The target is a fimbrial subunit from Salmonella enterica.

Target sequence: MTLQDEFASLFTAAGQTAGDKDFTIELENCDANVYSSVQARFEGTLDGTDATILKNEDDAENIGVQILDKSSTPMTFNDLQAWSAAVALTEGVTELSMPFTARYISTAVPVKSGTVDATATFYLQYN

Starting nanobody, numbered sequentially along the chain: QVQLQESGGGLVQAGGSLRLSCKASGISVSNSMMTWYRQAPGKERELVALINVEGKTYTVDSVKGRFTISRDNVQNTVYLEMNNLKPEDTAVYYCNAYSLSRRRDYWGQGTQVTVSS

This is the structural model for those sequences.
Amino acid sequence: MTLQDEFASLFTAAGQTAGDKDFTIELENCDANVYSSVQARFEGTLDGTDATILKNEDDAENIGVQILDKSSTPMTFNDLQAWSAAVALTEGVTELSMPFTARYISTAVPVKSGTVDATATFYLQYN
Amino acid sequence: QVQLQESGGGLVQAGGSLRLSCKASGISVSNSMMTWYRQAPGKERELVALINVEGKTYTVDSVKGRFTISRDNVQNTVYLEMNNLKPEDTAVYYCNAYSLSRRRDYWGQGTQVTVSS
């Protein structure tokens, strides 16, 4: 994704967010008779000490990425106990979409325009 | 309680104009990153325009020159002026506020804009 100069200039201090984009984790072969919900946790390379911010690995500067679960809570990365809000498994359903949102967060100012590339690995827990 | 209430949507002919309003309560629009998003049927929600706490604005290329975001701090309201509307602008428009004091997002329920050809 590319962060344009005009957009980058909107950030005036660290800790400001913008640019929410929805995504889903798609699950198949779920068994609602055995499990009632599913949660995800994420791992990735952090931007500094805030465990909610993924590092940008491309040339935009002073900008990171957060992931929100369906309750709009920032995910804590690299934490075995930091599970997303549970998504219910409906009786008779074998497929499920888990909704998440990615967004930009400034880590310092000025934010430098450029390419944003952040990655995370997810892990699932059936309950 | 924090609320964002959108209004001003409706049916309009191509080439027409609408002004959307997002009235906030429980938070201040002057201390928030205020964003308009839209979502057309079968498409992902997309950012349309943003106004920051200093009043600086950003508008995506597809609507640049046609849409203008503005803010009235006295009325605690954010506007989206939409001119030269096209059928592809048909969507539900959502107001979002990232409150700097509360450090979280709030969403309105959306207002439908339909542009007929």

All structures and binding effects here are computed rather than measured, and may be mistaken.

The first candidate, with the binder changes Y58K and D105M, is predicted to fall far below its parent, the starting design. In the parent, Y58 of CDR2 rests against target E6, F7 and L10, and D105 of CDR3 forms a salt bridge with target R103. The candidate cannot be placed reliably on the target, and either change could be responsible.

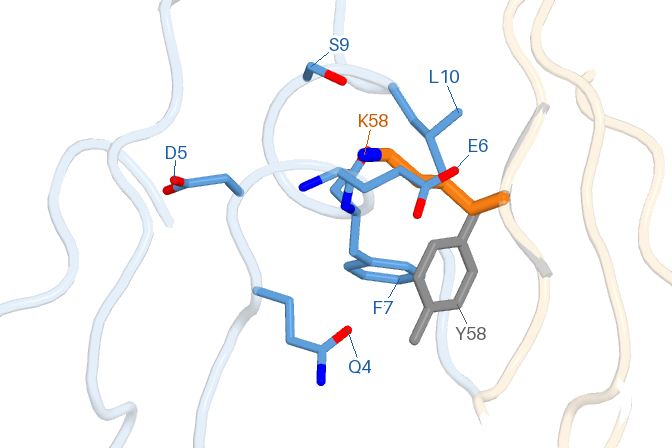
Y58K overlaid on the parent's pose near target E6, F7 and L10, with the old side chain gray, the new one orange and target residues blue. Throughout, dashed lines are the polar contacts of just the one model drawn; the text follows the consensus of the predictions, so the two can differ.

The predicted effect of N52V is much weaker binding. Binder N52, in CDR2, touches target L10 and hydrogen-bonds to its backbone. Valine has no polar group to make that bond, which may be why no dependable pose emerges.

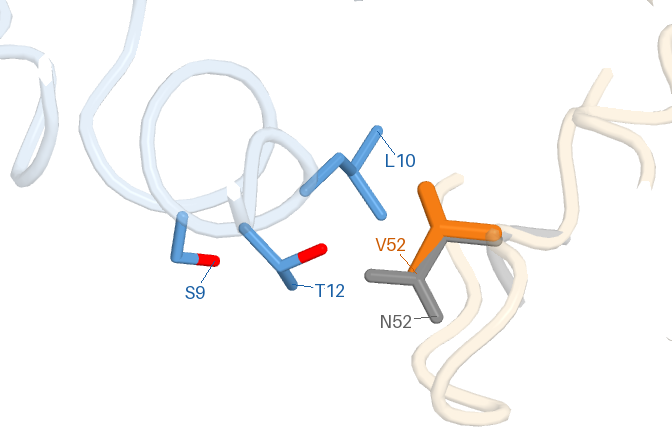
N52V overlaid on the parent's pose, with target S9, L10 and T12.

The model suggests that Y98F with L100K lowers affinity. In the parent these CDR3 residues lie against target T17 and Q16, respectively. The pair removes a hydroxyl and puts a charge in place of a hydrophobic side chain, but the pose is too uncertain to show which matters.

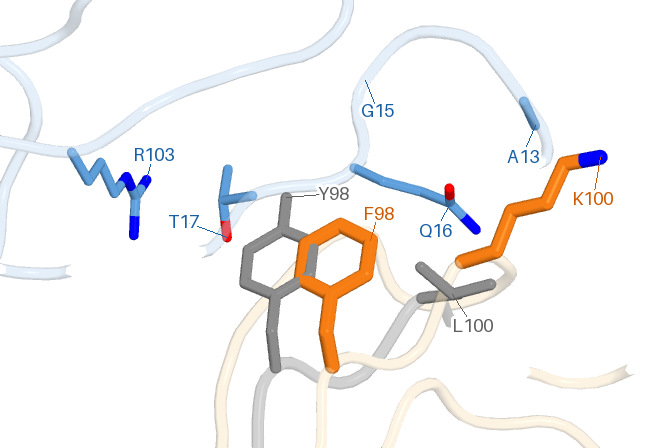
Y98F and L100K, with target G15, Q16 and T17.

With M33A and Y58W, the binder is expected to perform far worse than the parent. Alanine is probably too short to keep the contact of CDR1 residue M33 with target Q16, while tryptophan may crowd target F7 and L10. The binding mode is unresolved, leaving both explanations open.

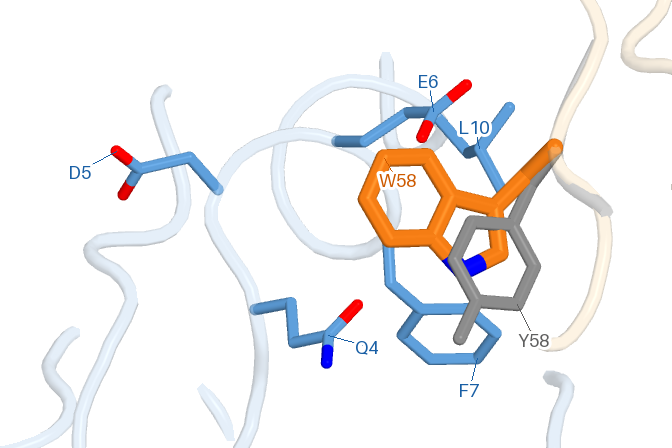
Y58W overlaid on the parent's pose, with target E6, F7 and L10.

K56I is predicted to weaken binding sharply. Binder K56, in CDR2, lies along target S9 and L10. The candidate has no reliable pose; a short, branched side chain may be a poor substitute for a flexible one with a polar tip.

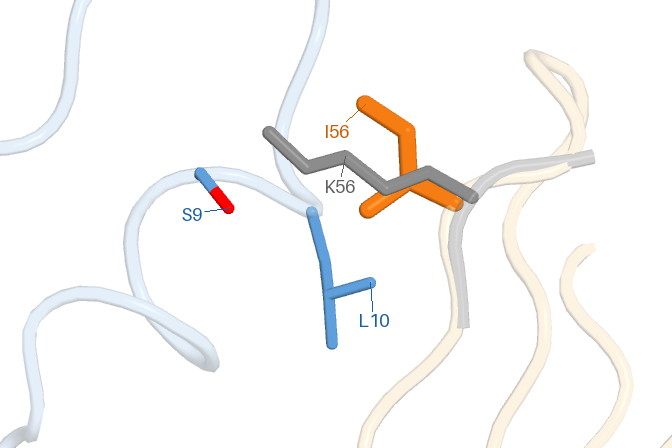
K56I overlaid on the parent's pose, with target S9 and L10.

Modelling puts affinity far lower with N52V and K56S together. Both parent residues touch target L10, and the modelled complex is again uncertain. Since N52V is damaging alone, this says little about serine at binder position 56.

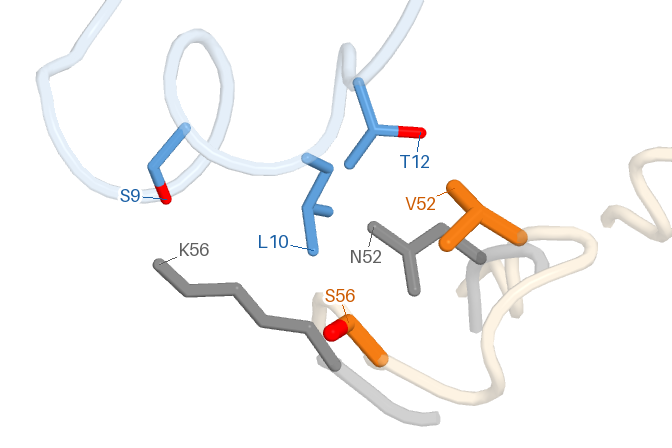
N52V and K56S, with target S9, L10 and T12.

A candidate carrying Y58K and T59G is computed to trail the parent widely, without a settled pose. Binder T59 only grazes target E6, so little direct contact is at stake there, although glycine could loosen CDR2. The ring covering target F7 and L10 is also removed.

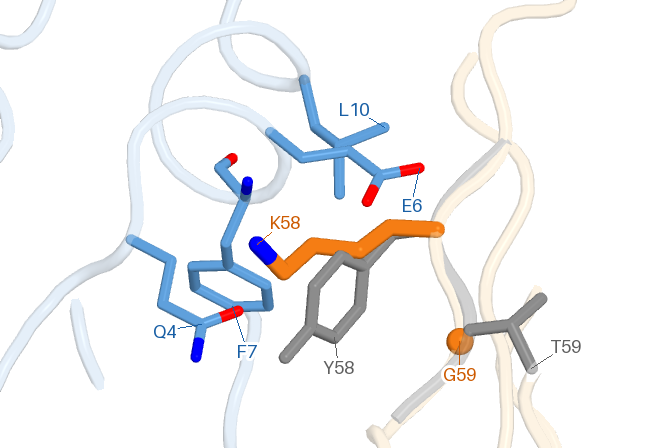
Y58K and T59G overlaid on the parent's pose, with target E6, F7 and L10.

The expected result of K56L with Y58R is much weaker binding. Both binder positions border target L10 in the parent. Arginine could in principle pair with target E6, but no credible pose supports this, and the effects of the changes cannot be separated.

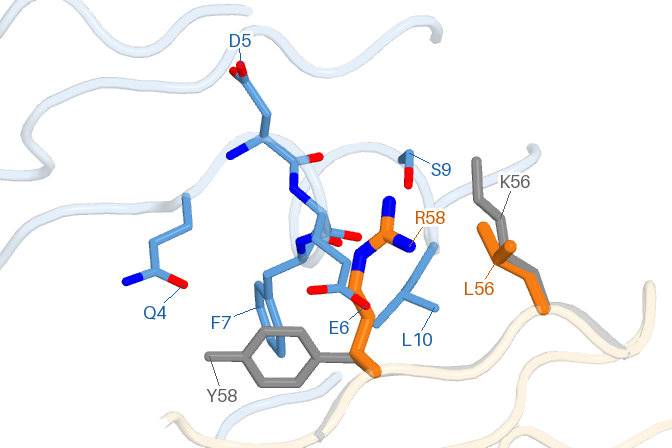
K56L and Y58R overlaid on the parent's pose, with target E6, F7, S9 and L10.

The model indicates that Y58K alone reduces affinity greatly, which is enough to account for the earlier pairs containing it. No well-defined complex results. Lysine presumably cannot replace a flat ring against target F7 and L10, even with the acidic target E6 nearby.

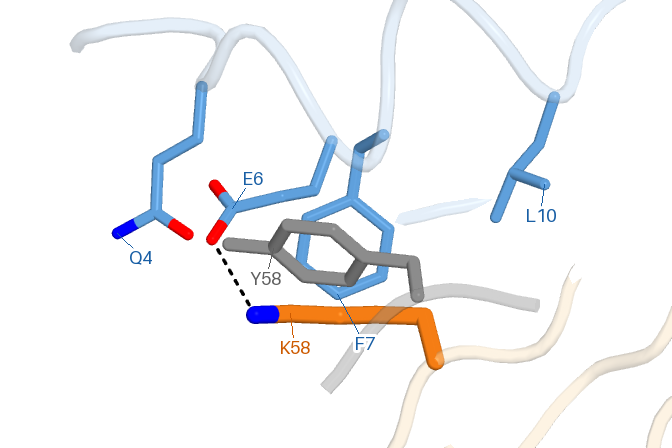
Y58K, with target Q4, E6, F7 and L10.

With L50I, the binder is predicted to outperform the parent. Leucine at this CDR2 position touches target L10, whereas isoleucine also reaches F7, suggesting that its branching better fits this hydrophobic patch. Elsewhere, binder R45 settles against target D22, and binder K56 loses contact with target S9 and L10. This candidate becomes the parent.

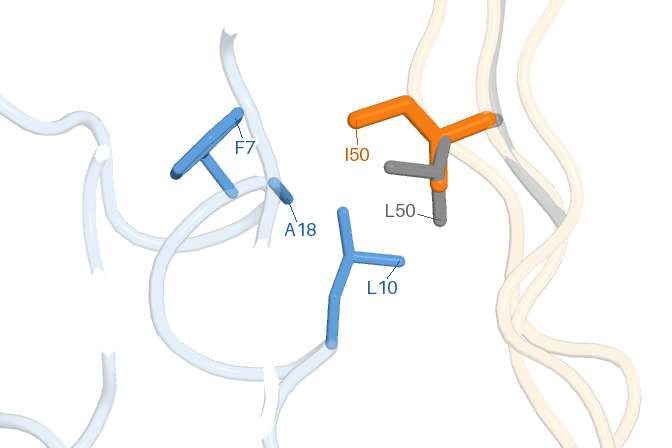
L50I, with target F7, L10 and A18.

Y58P with L100S is expected to make binding far weaker. Proline removes the ring facing target E6, F7 and L10 and constrains the backbone, while serine offers less surface to target Q16. With the pose in doubt, neither change can be singled out.

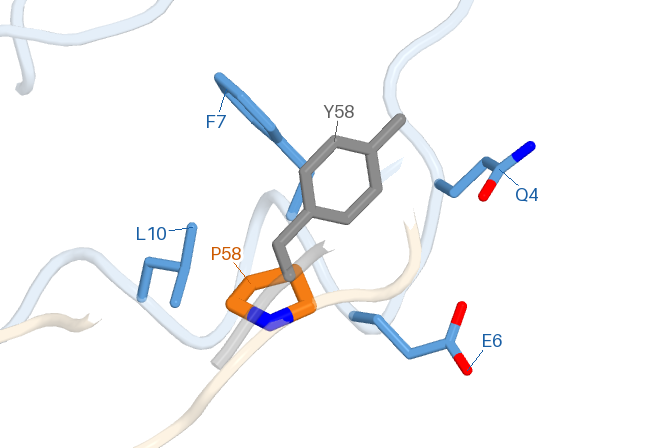
Y58P overlaid on the parent's pose, with target E6, F7 and L10.

According to the model, I50P and Y58G leave affinity much lower, and the binder's placement is uncertain. Both parent side chains cover target F7 and L10, so the pair plausibly strips the patch of its partners and may also distort CDR2.

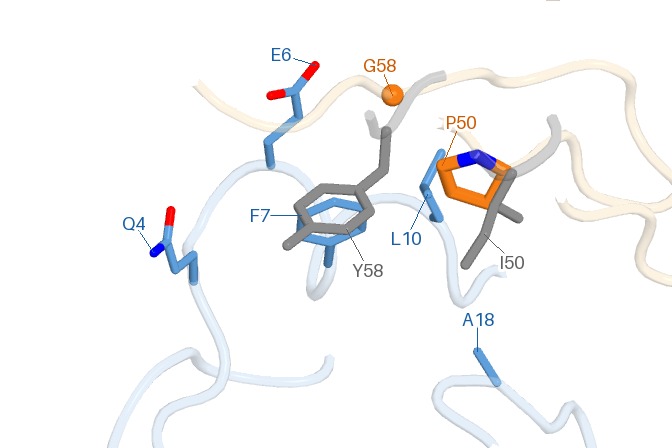
I50P and Y58G, with target F7, L10 and A18.

The candidate with Y58F and Y98D is expected to surpass the parent. Binder F58 keeps the contacts with target E6, F7 and L10, so the hydroxyl appears dispensable. Binder D98 gives up tyrosine's hydrogen bond to the target G15 backbone, but touches target Q16 and T17 and hydrogen-bonds to both the backbone and side chain of T17. Binder Y37 also gains a bond to the target G19 backbone, and binder V53 meets target T12. The new polar contacts may explain the gain, though neither change is tested alone. Both pass into the new parent.

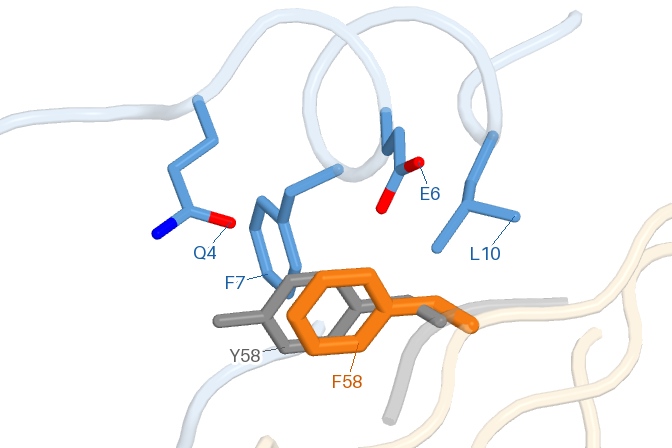
Y58F, with target Q4, E6, F7 and L10.

The predicted consequence of N52M is a steep loss of binding, with no trustworthy pose. Like valine, methionine cannot reproduce asparagine's hydrogen bond to the target L10 backbone, so hydrophobic contact alone seems insufficient here.

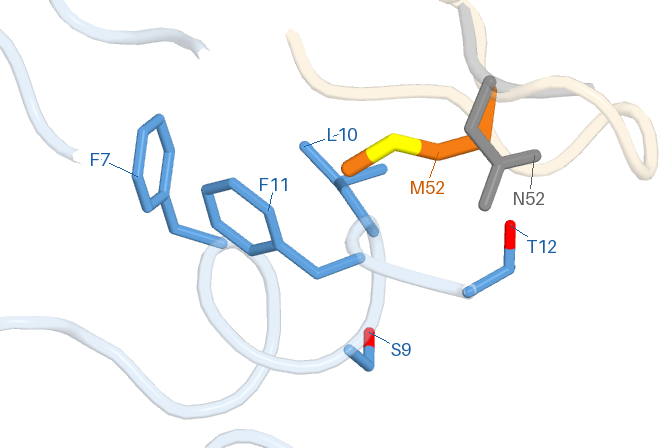
N52M overlaid on the parent's pose, with target L10, F11 and T12.

The model suggests that F58Y with D105P leaves affinity about where it was. Either ring at binder position 58 covers the same target residues. P105 rests on target L68 and S72, giving up aspartate's salt bridge to target R103 but also its repulsive approach to target D20. Binder D98 now takes on both of those interactions, and binder R102 pairs with target D50, while binder Y37 and R45 lose some contacts around target G19 to D22. Gains and losses may cancel, and the parent is retained.

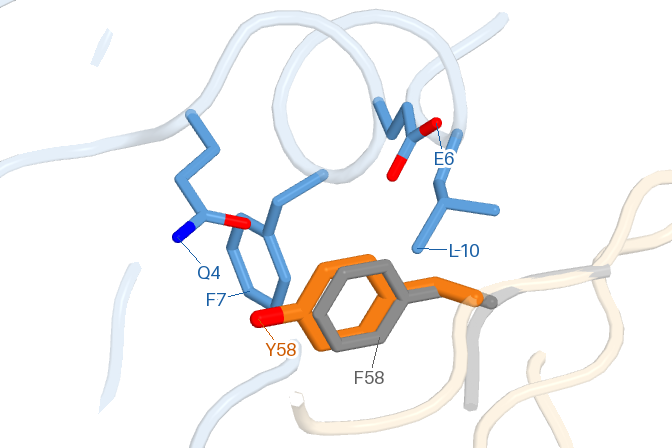
F58Y, with target Q4, E6, F7 and L10.

With M33S and L100F, the binder is computed to do far worse than the parent. Binder M33 now touches target L10, F11 and Q16, a surface that serine is probably too small to cover. Phenylalanine adds bulk beside target Q16. The unreliable pose leaves the cause undecided.

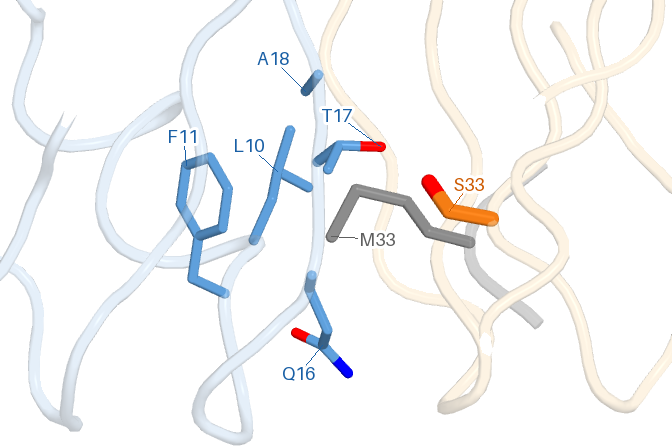
M33S, with target L10, F11 and Q16.

The predicted effect of V53Y with D105P is stronger binding. In CDR2, valine's contact with target T12 gives way to tyrosine's with target Q16. P105 lies against target L68, again shedding both the salt bridge to target R103 and the like charge near target D20. Binder M33 reaches target A18, binder F58 reaches target Q4, and binder N96 hydrogen-bonds to target D20, while binder Y37 and R45 lose some contacts as before. The earlier tie involving D105P hints that Y53 contributes, but that candidate also carried F58Y, so the credit remains shared. Both changes are kept.

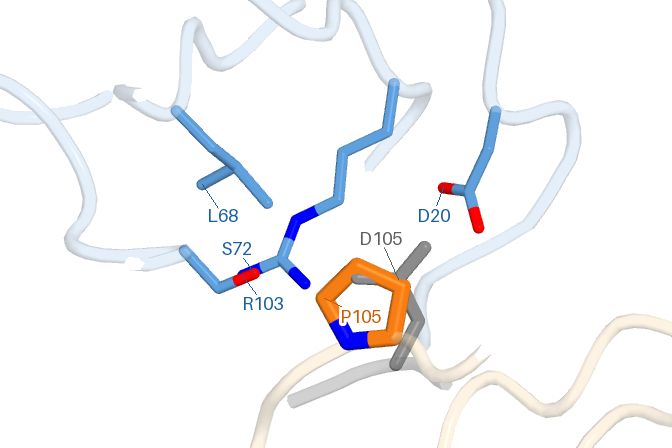
D105P, with the parent overlaid on the new pose, near target D20, L68, S72 and R103.

This last candidate is the best overall. It carries L50I, V53Y, Y58F, Y98D and D105P, has a confidently modelled interface, and is predicted to bind far better than the starting design.

Final sequence: QVQLQESGGGLVQAGGSLRLSCKASGISVSNSMMTWYRQAPGKERELVAIINYEGKTFTVDSVKGRFTISRDNVQNTVYLEMNNLKPEDTAVYYCNADSLSRRRPYWGQGTQVTVSS

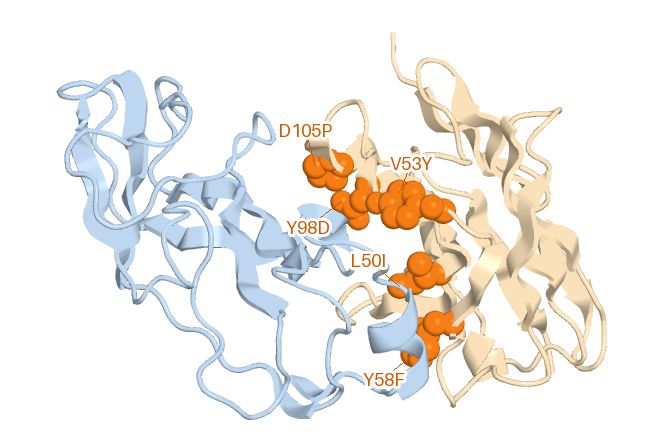
The final complex, with the target pale blue, the binder pale orange and the side chains that differ from the start as orange spheres.

The predictions favor a binder that covers target F7 and L10 with isoleucine at position 50 and phenylalanine or tyrosine at 58, while N52 hydrogen-bonds to the target L10 backbone. They also favor keeping binder M33 against target L10 and F11, although it was only changed in pairs, and binder K56, which hydrogen-bonds to target S9 in the final model. Around this core, binder Y37 and N96 bond to target D20, and binder K64 and E44 form salt bridges with target E6 and K21, respectively; these positions were not varied.

With support only from paired changes, the models favor tyrosine at binder position 53 beside target Q16, aspartate at 98 beside target T17 despite its nearness to target D20, and proline at 105 against target L68. The clearest things to avoid are lysine at binder position 58, valine or methionine at 52, and isoleucine at 56, each predicted to weaken binding greatly on its own.